Side-chain swaps in a minibinder for bacterial 3-dehydroquinate dehydratase

A loop glycine, with no side chain to cover its backbone, sits among leucines and a proline on the surface of bacterial 3-dehydroquinate dehydratase. This enzyme is the target of a 69-residue helical minibinder. All structures and effects on binding described here are computed, not measured.

Target sequence: MKLILLIHGANLNMLGKRDQSHYGTLTLKELEAHVANVGKTHGFKVKAFQSNFEGGIIDFLQKNASKASGIIINPGAYTHYSYAIHDALLDTGLPAIEVHLSNVTEREDWRAKSVIAPACVAVFAGEKEKSYEKAVNELAKLSSPSTKHETLNPKQNPNQKS

Starting binder: DLEEFIRLYRALRPDNQDRFNRLMAAPVAIFEKNWGPGATPEERRQFYRDIAGFGKRVMRRALAREAAQ

Folding the sequences together gives this model.
């Protein structure tokens, strides 16, 4: 089985712990299980890691890149600031896909720029776990030498409303 | 450095050249669409240095797999 690294940045360990009186909020473990299940249908094994520390993410990439075939990363707030993660992704020589959840509590609406995106082969946002499904499917397409990459468009997902 | 990039590319088997081309198209397109118009000359140079380094790493990984077959 080919290995995908699934990386969760700052504060994503709190996914699903905010408002327990409301239906529909996934925990991080539930999200990881969903991604692992989708990955299995494509012959992928998934290794997940969450860190609030920039260096922890970098160390994880460095330790695991030689065994992996692709990366799915939700960098959290590091999306907007971490050139160090940008460089670490490029250094792996692996296809990386940036993902975001629609219900991540970020106060700013200036998601127009990600310093991570230029290190990635696709960006999927605004569709919760479906964005992660798209990322798995995209890595699967890149594994096929006869299939063209359908995300050759230069624009990230326009669903900014979430 | 350009010479090494070209040497690595020419050494790849044709299917790995195709994979390489597909992998590299998206980061360049993402940068040029979303960042390029507002990028300083230094930011633009840095992006292309970064992507060239990434491309060499992709090709070295592919060549290592070919040599192991």

Each step makes two swaps in the parent, the best design so far. Swaps are always in the binder, and the residues they touch are the target's.

Step 1 is R22H/F54Y. R22, on helix 2, hydrogen-bonds to the backbone of target K141 and touches H149, while F54, on helix 3, covers L90, G93 and L94. In the mutant, predicted binding is roughly preserved, and the parent stays. Y54 keeps those contacts and adds a bond to the L94 backbone, but H22 only grazes L142 in a shifted pose. A gain and a loss may cancel.

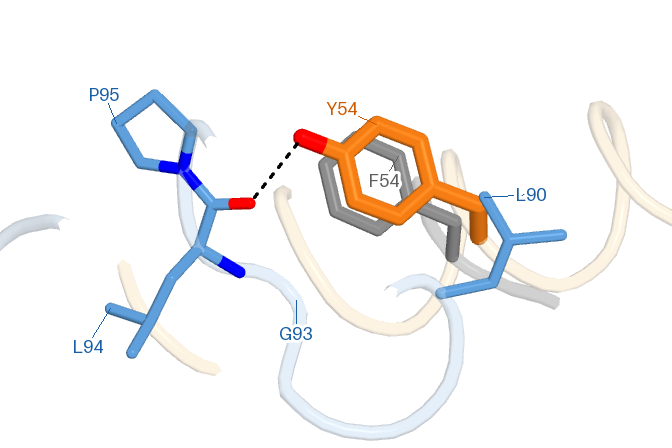
F54Y beside target L90, G93, L94 and P95, with the old side chain gray, the new one orange and target residues blue. Each close-up shows one of several predicted models, with close polar atoms joined by dashes; a bond that most other predictions lack is treated as absent in the text.

Step 2 is I30V/R61I. I30 rests on target A117, and R61 hydrogen-bonds to the A65 and A68 backbones while lying against G93 and L94. The variant is predicted to associate far less readily than the parent. No reliable pose emerges, though isoleucine's inability to make arginine's hydrogen bonds may contribute.

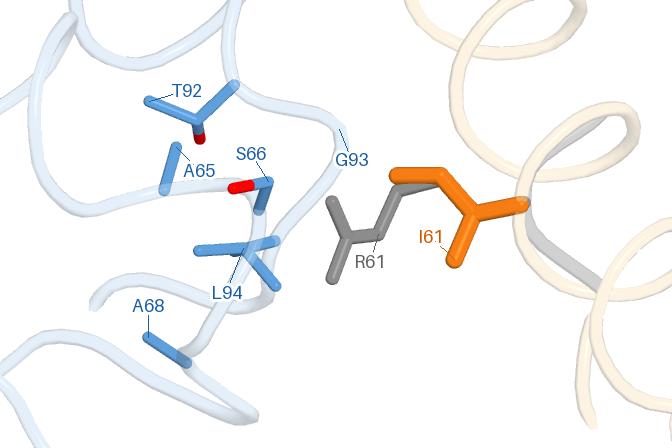
R61I, overlaid on the parent's pose, near target A65, A68, G93 and L94.

Step 3, I30N/I51L, changes the A117 contact and an isoleucine that just brushes target L90 and P118. It leaves the predicted hold far tighter, and the variant becomes the parent. The binder shifts, N30 settles against V121, and L51 makes no lasting contact. A small polar side chain may suit the exposed backbone around V121, but the swaps are not tested apart.

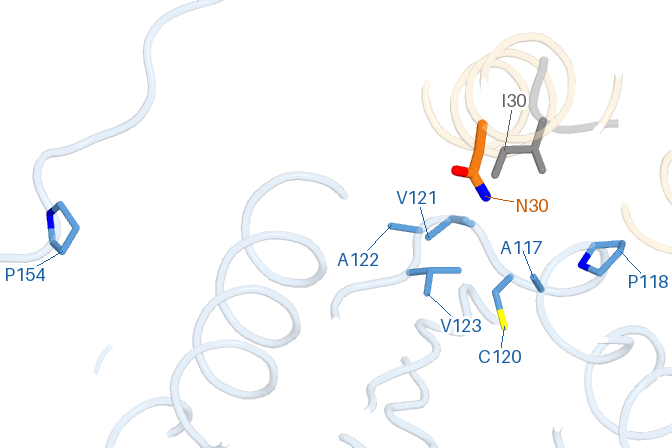
I30N among target A117, P118, C120, V121 and A122.

Step 4 is A39R/F54I. A39, in a binder loop, has no stable partner, while F54 covers target L90, G93 and L94. Swapping in the pair is expected to give a far weaker binder. The model docks it differently, with I54 on V121, E138 and L142, and R39 on S146. A branched side chain may fit over the glycine less well than a flat ring.

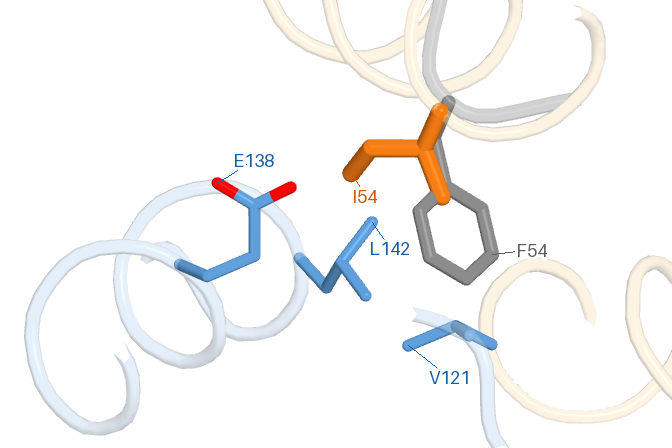
F54I near target V121, E138 and L142, with the parent overlaid on the variant's pose.

Step 5 is L23F/N34M. L23 touches target P95, and N34 has no regular contact. The mutant's computed binding is greatly diminished. F23 stays on P95 and M34 reaches S114 and A117, but the binder shifts, gaining some contacts while its P27 leaves V121 and its D50 leaves L90. The added bulk may disturb how the helices sit.

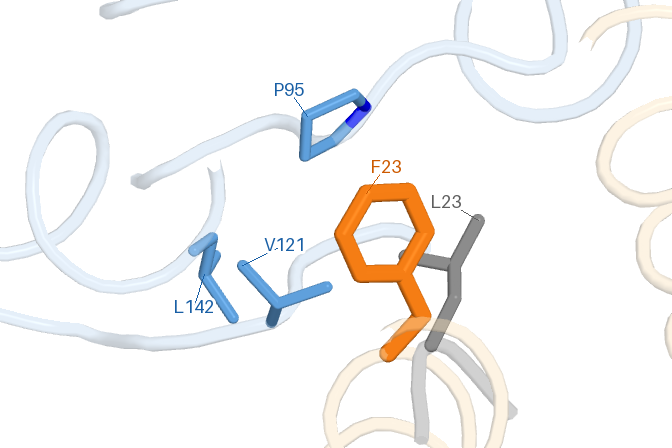
L23F beside target P95, V121 and L142.

Step 6, F54Y/R61V, alters the ring over target G93 and the arginine bonded to A65 and A68. This variant is predicted to associate less readily than the parent. Y54 again bonds to the L94 backbone, while V61 hardly reaches T92 and G93. In the shifted pose, the binder's R65 picks up the backbone of target A68, perhaps replacing part of what R61 supplied.

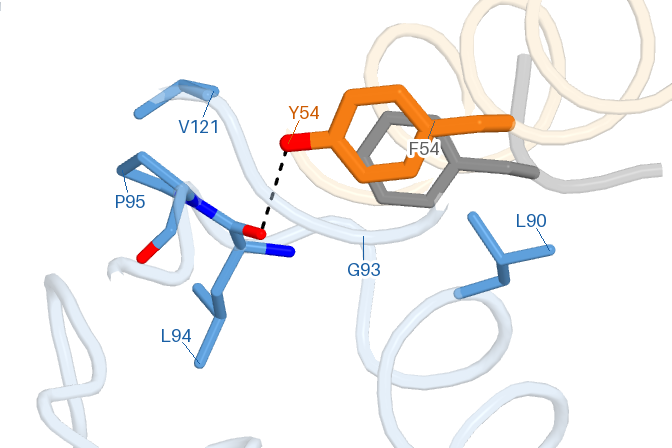
F54Y with target L90, G93, L94, P95 and V121.

Step 7 is F54M/V58I. Both old residues lie against target G93, and F54 also meets L90 and L94. The swaps leave the modelled hold far looser. With no dependable pose, contacts cannot explain the result; losing the ring and crowding the glycine are both possible causes.

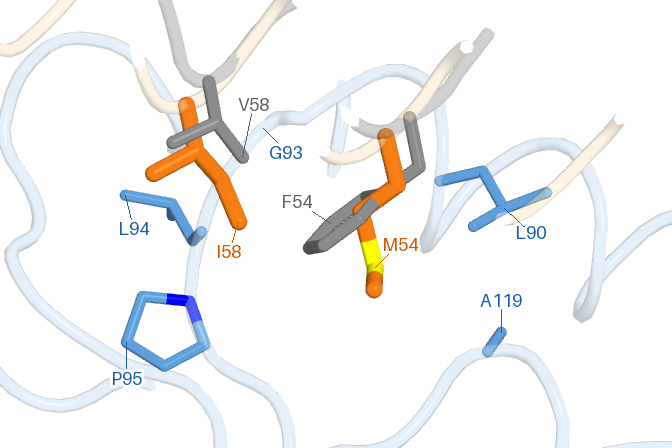
F54M and V58I near target L90, G93, L94 and P95.

Step 8, G38S/F54V, replaces a glycine with no persistent target contact and the ring on L90, G93 and L94. Swapping these in yields a far weaker binder in the prediction. S38 finds no partner, and the binder adopts another pose with V54 on V121 and L142. The resemblance to step 4 suggests that branched aliphatic residues cannot hold the G93 patch.

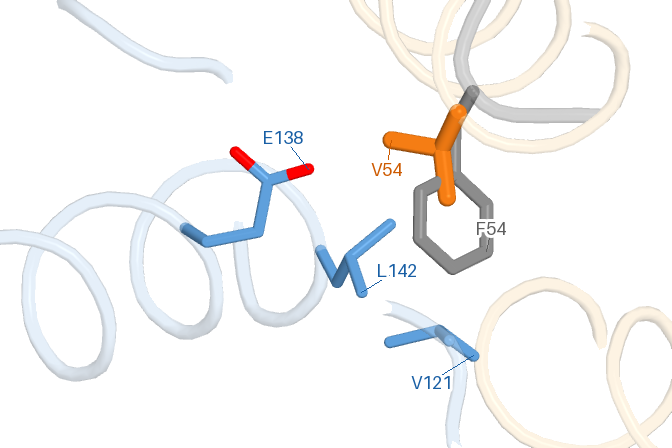
F54V near target V121, E138 and L142, with the parent overlaid on the variant's pose.

Step 9 is L23I/N34Q. L23 leans on target P95, while N34 has no steady partner. Predicted binding is greatly enhanced, and this mutant becomes the parent. I23 keeps P95, Q34 reaches A117 and V123, and a shift brings binder F31 onto P118 and W35 onto K113. Glutamine's extra length and isoleucine's compact shape may together seat helix 2 better.

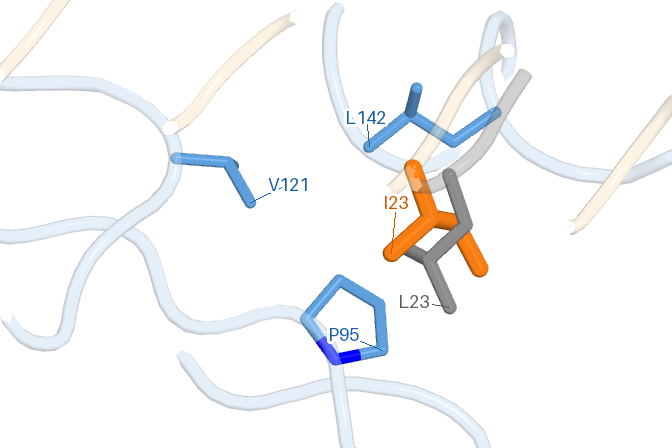
L23I beside target P95, V121 and L142.

Step 10 is I23W/V58Q, at residues touching target P95 and G93, respectively. The variant is expected to associate far less readily than the parent. W23 retains P95 and bonds to the L142 backbone, but Q58 only skims G93. The extra bond apparently cannot offset a bulky ring, poorer packing at the glycine, or both.

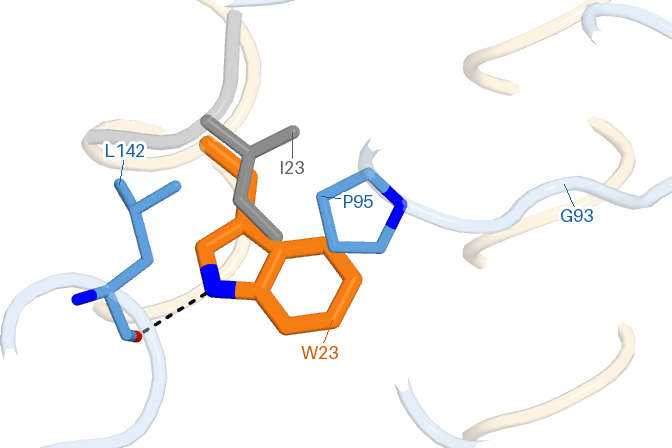
I23W with target G93, P95 and L142.

Step 11 is R19K/R61L. R19 lightly touches target S69, P95 and L142, and R61 bonds to the A65 and A68 backbones. The pair leaves the computed hold far looser. The model cannot place the binder with confidence. Leucine has no side-chain donor for those backbones, a plausible cost, though R19K may also matter.

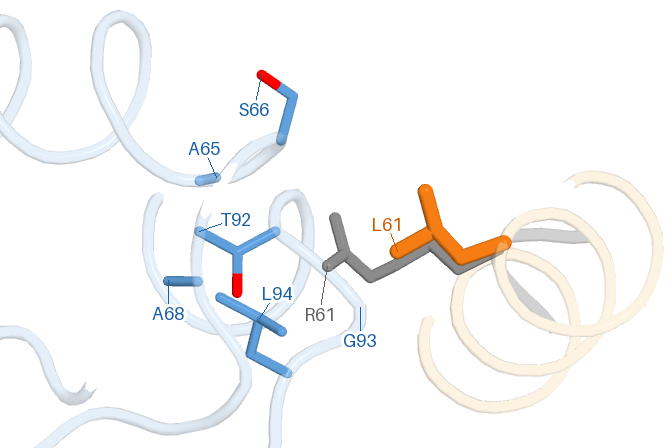
R61L, overlaid on the parent's pose, near target A65, A68, G93 and L94.

Step 12, F47N/R61K, changes the ring on target P118 and the arginine that reaches A65 and A68. Swapping in both is predicted to make a far weaker binder. N47 loses P118, and K61 keeps G93 and L94 but not the backbone bonds. Binder N30 also slips from C120 and V121. Positive charge alone seems unable to reproduce arginine's contacts, although the lost ring confounds the comparison.

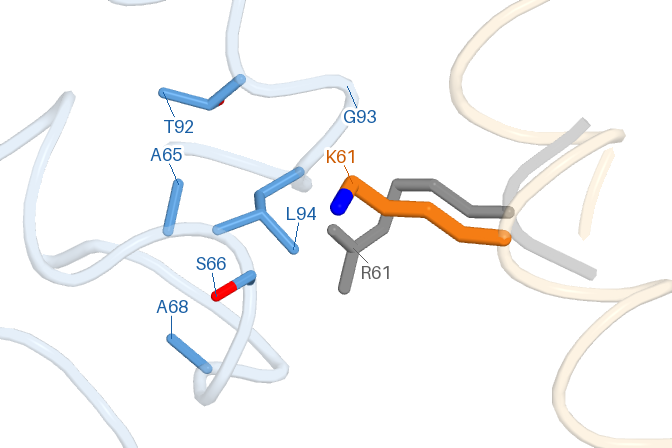
R61K among target A65, A68, G93 and L94.

Step 13 is R22Y/R61N. In this parent, R22 bonds to the backbone of target L142, and R61 to those of A65 and A68. The mutant's predicted binding is sharply diminished. Y22 bonds to E138 and touches L142 and N153, while N61 bonds to the G93 backbone. Binder P27 and N30 both leave V121, so the new bonds may come at the price of poorer seating.

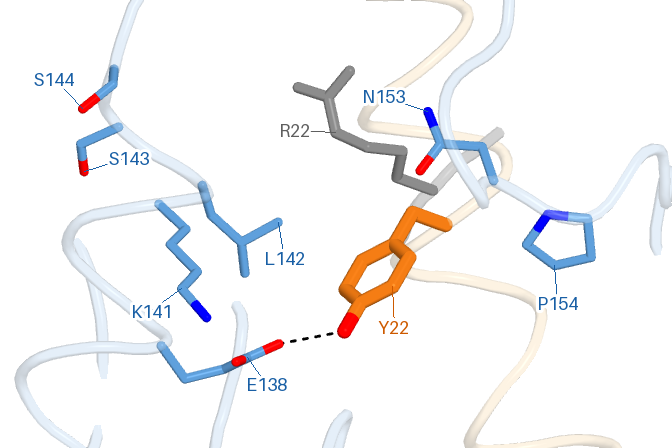
R22Y near target E138, K141, L142 and N153.

Step 14, I23W/F47M, replaces the residues resting on target prolines P95 and P118. The variant is computed to associate far less readily than the parent. There is no trustworthy pose to explain why, but every large aromatic tried at 23, and each removal of the ring at 47, accompanies a large predicted loss.

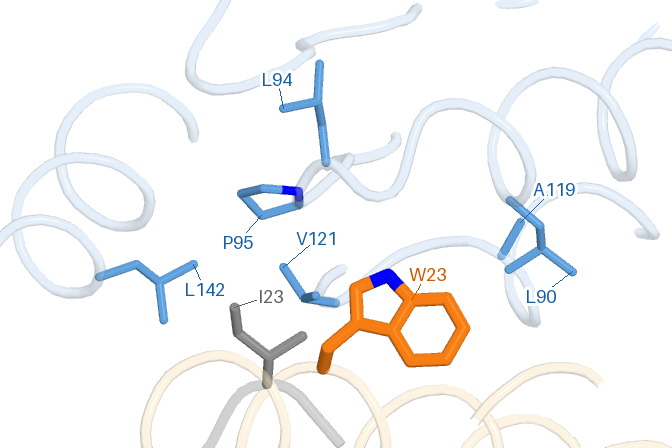
I23W with target L94, P95, V121 and L142.

Step 15 is A26Y/V58T. A26 sits against target V121, and V58 against G93. The swaps leave the predicted hold far looser. Y26 spreads over V121, A122 and E138, bonding to the last, and T58 bonds to the G93 backbone. However, binder N30 loses its backbone bonds to A117 and C120 as the pose shifts, which may outweigh the additions.

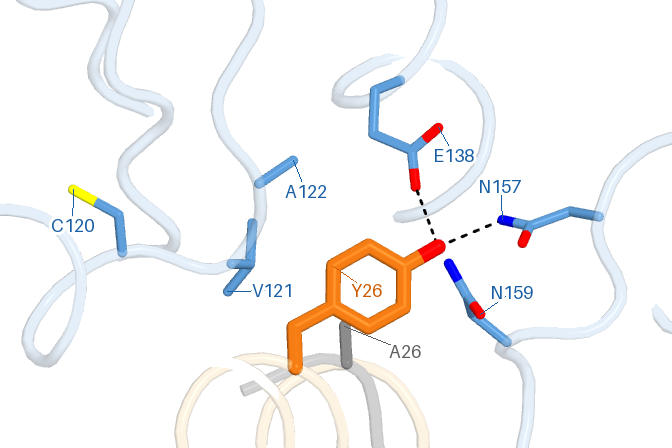
A26Y beside target C120, V121, A122 and E138.

Step 16 is N30F/R61V. N30 bonds to the backbones of target A117 and C120 and touches V121 and A122, while R61 bonds to A65 and A68. Swapping in these hydrophobic residues is expected to leave a far weaker binder. No pose is convincing, possibly because backbone bonds are removed from both helices at once.

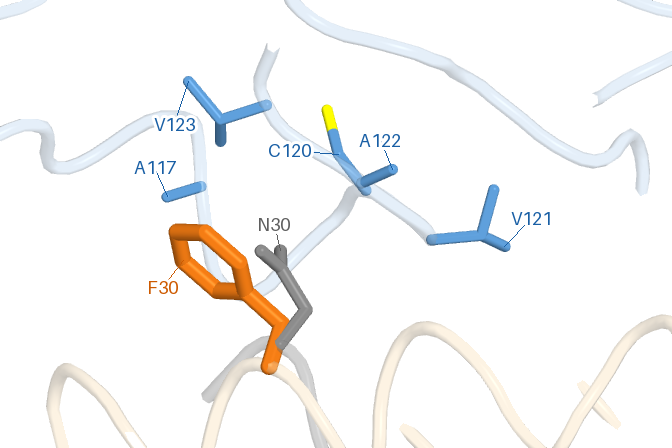
N30F, overlaid on the parent's pose, near target A117, C120, V121 and A122.

Step 17 is Q34E/F54W. Q34 lies on target A117 and V123, and F54 on L90, G93 and L94. The mutant's modelled binding is greatly diminished. W54 keeps the ring's contacts, adds V121 and bonds to the L94 backbone. E34 turns to a salt bridge with R111, while binder I23 loses P95 and N30 loses A117 and V121. The new charge pair may draw helix 2 out of place.

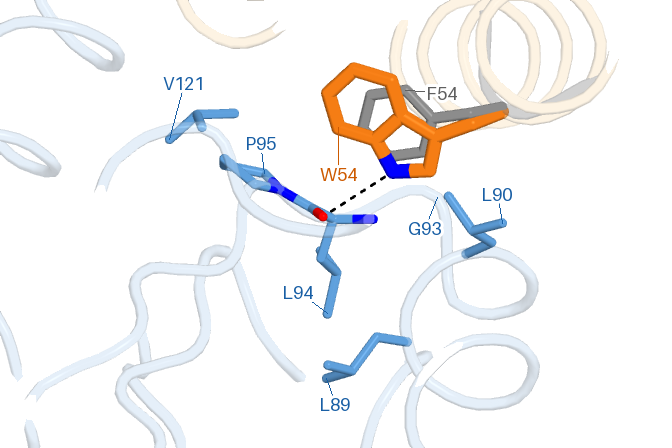
F54W among target L90, G93, L94 and V121.

Step 18, P27A/F54W, changes a proline on target V121 and the ring over G93. The variant is predicted to associate more readily than the parent and replaces it. W54 again adds V121 and the L94 bond, while A27 only brushes C120 and V121. Binder R19 and R22 gain backbone bonds to S143 and K141, I23 moves from P95 to L142, and A26 leaves V121. The indole's breadth and NH donor may help, as may removing a proline from a helix; neither swap is isolated.

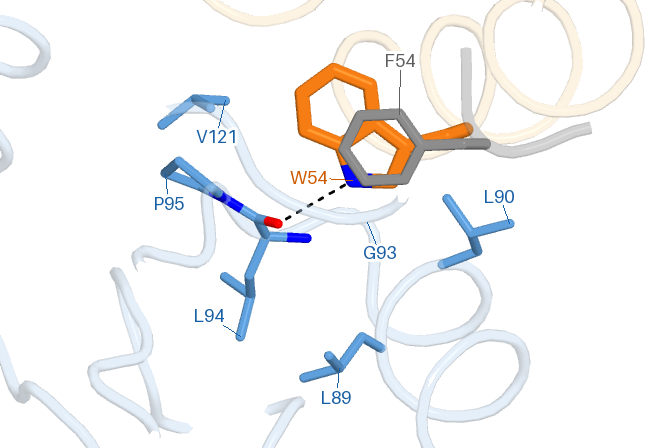
F54W with target L89, L90, G93, L94, P95 and V121.

The best design overall carries L23I/P27A/I30N/N34Q/I51L/F54W. It is predicted to bind far better than the start, with a confidently modelled interface.

Final binder: DLEEFIRLYRALRPDNQDRFNRIMAAAVANFEKQWGPGATPEERRQFYRDLAGWGKRVMRRALAREAAQ

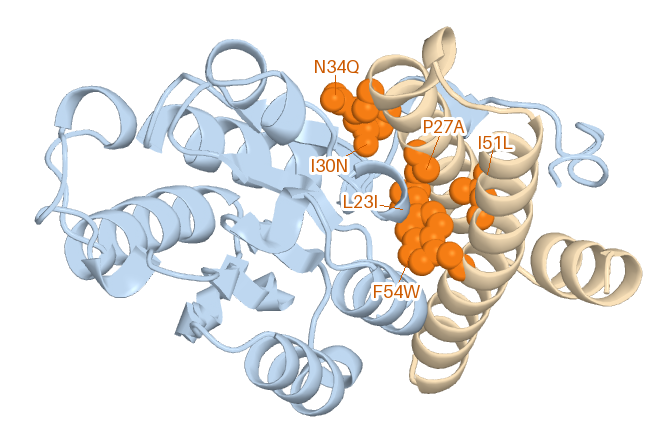
The whole final complex, with the target pale blue, the binder pale orange and side chains that differ from the start as orange spheres.

The predictions favor a binder that combines close packing with hydrogen bonds to the target's exposed backbone, although every preference is inferred from paired swaps. On helix 3, they favor an aromatic ring at 54 over target L90, G93 and L94, where tryptophan also reaches V121 and bonds to L94. Beside it, they favor valine at 58 against G93, arginine at 61 for the A65 and A68 backbones, and phenylalanine at 47 on P118.

On helix 2, the favored residues are a compact aliphatic at 23, asparagine at 30 for the A117 and C120 backbones, and neutral glutamine at 34 on A117 and V123. Binder F31 and W35 also cover P118, and R19 and R22 bond to the backbone from K141 to S144. Binder E43 and R57 form salt bridges with target K113 and D91, though no step tests them.

The predictions argue against aliphatic residues at 54, any tested replacement of R61, large rings at 23, 26 or 30, polar residues at 58 and a negative charge at 34. A new hydrogen bond or salt bridge is a poor trade in these models when the binder gives up its contacts around target G93 or V121 to make it.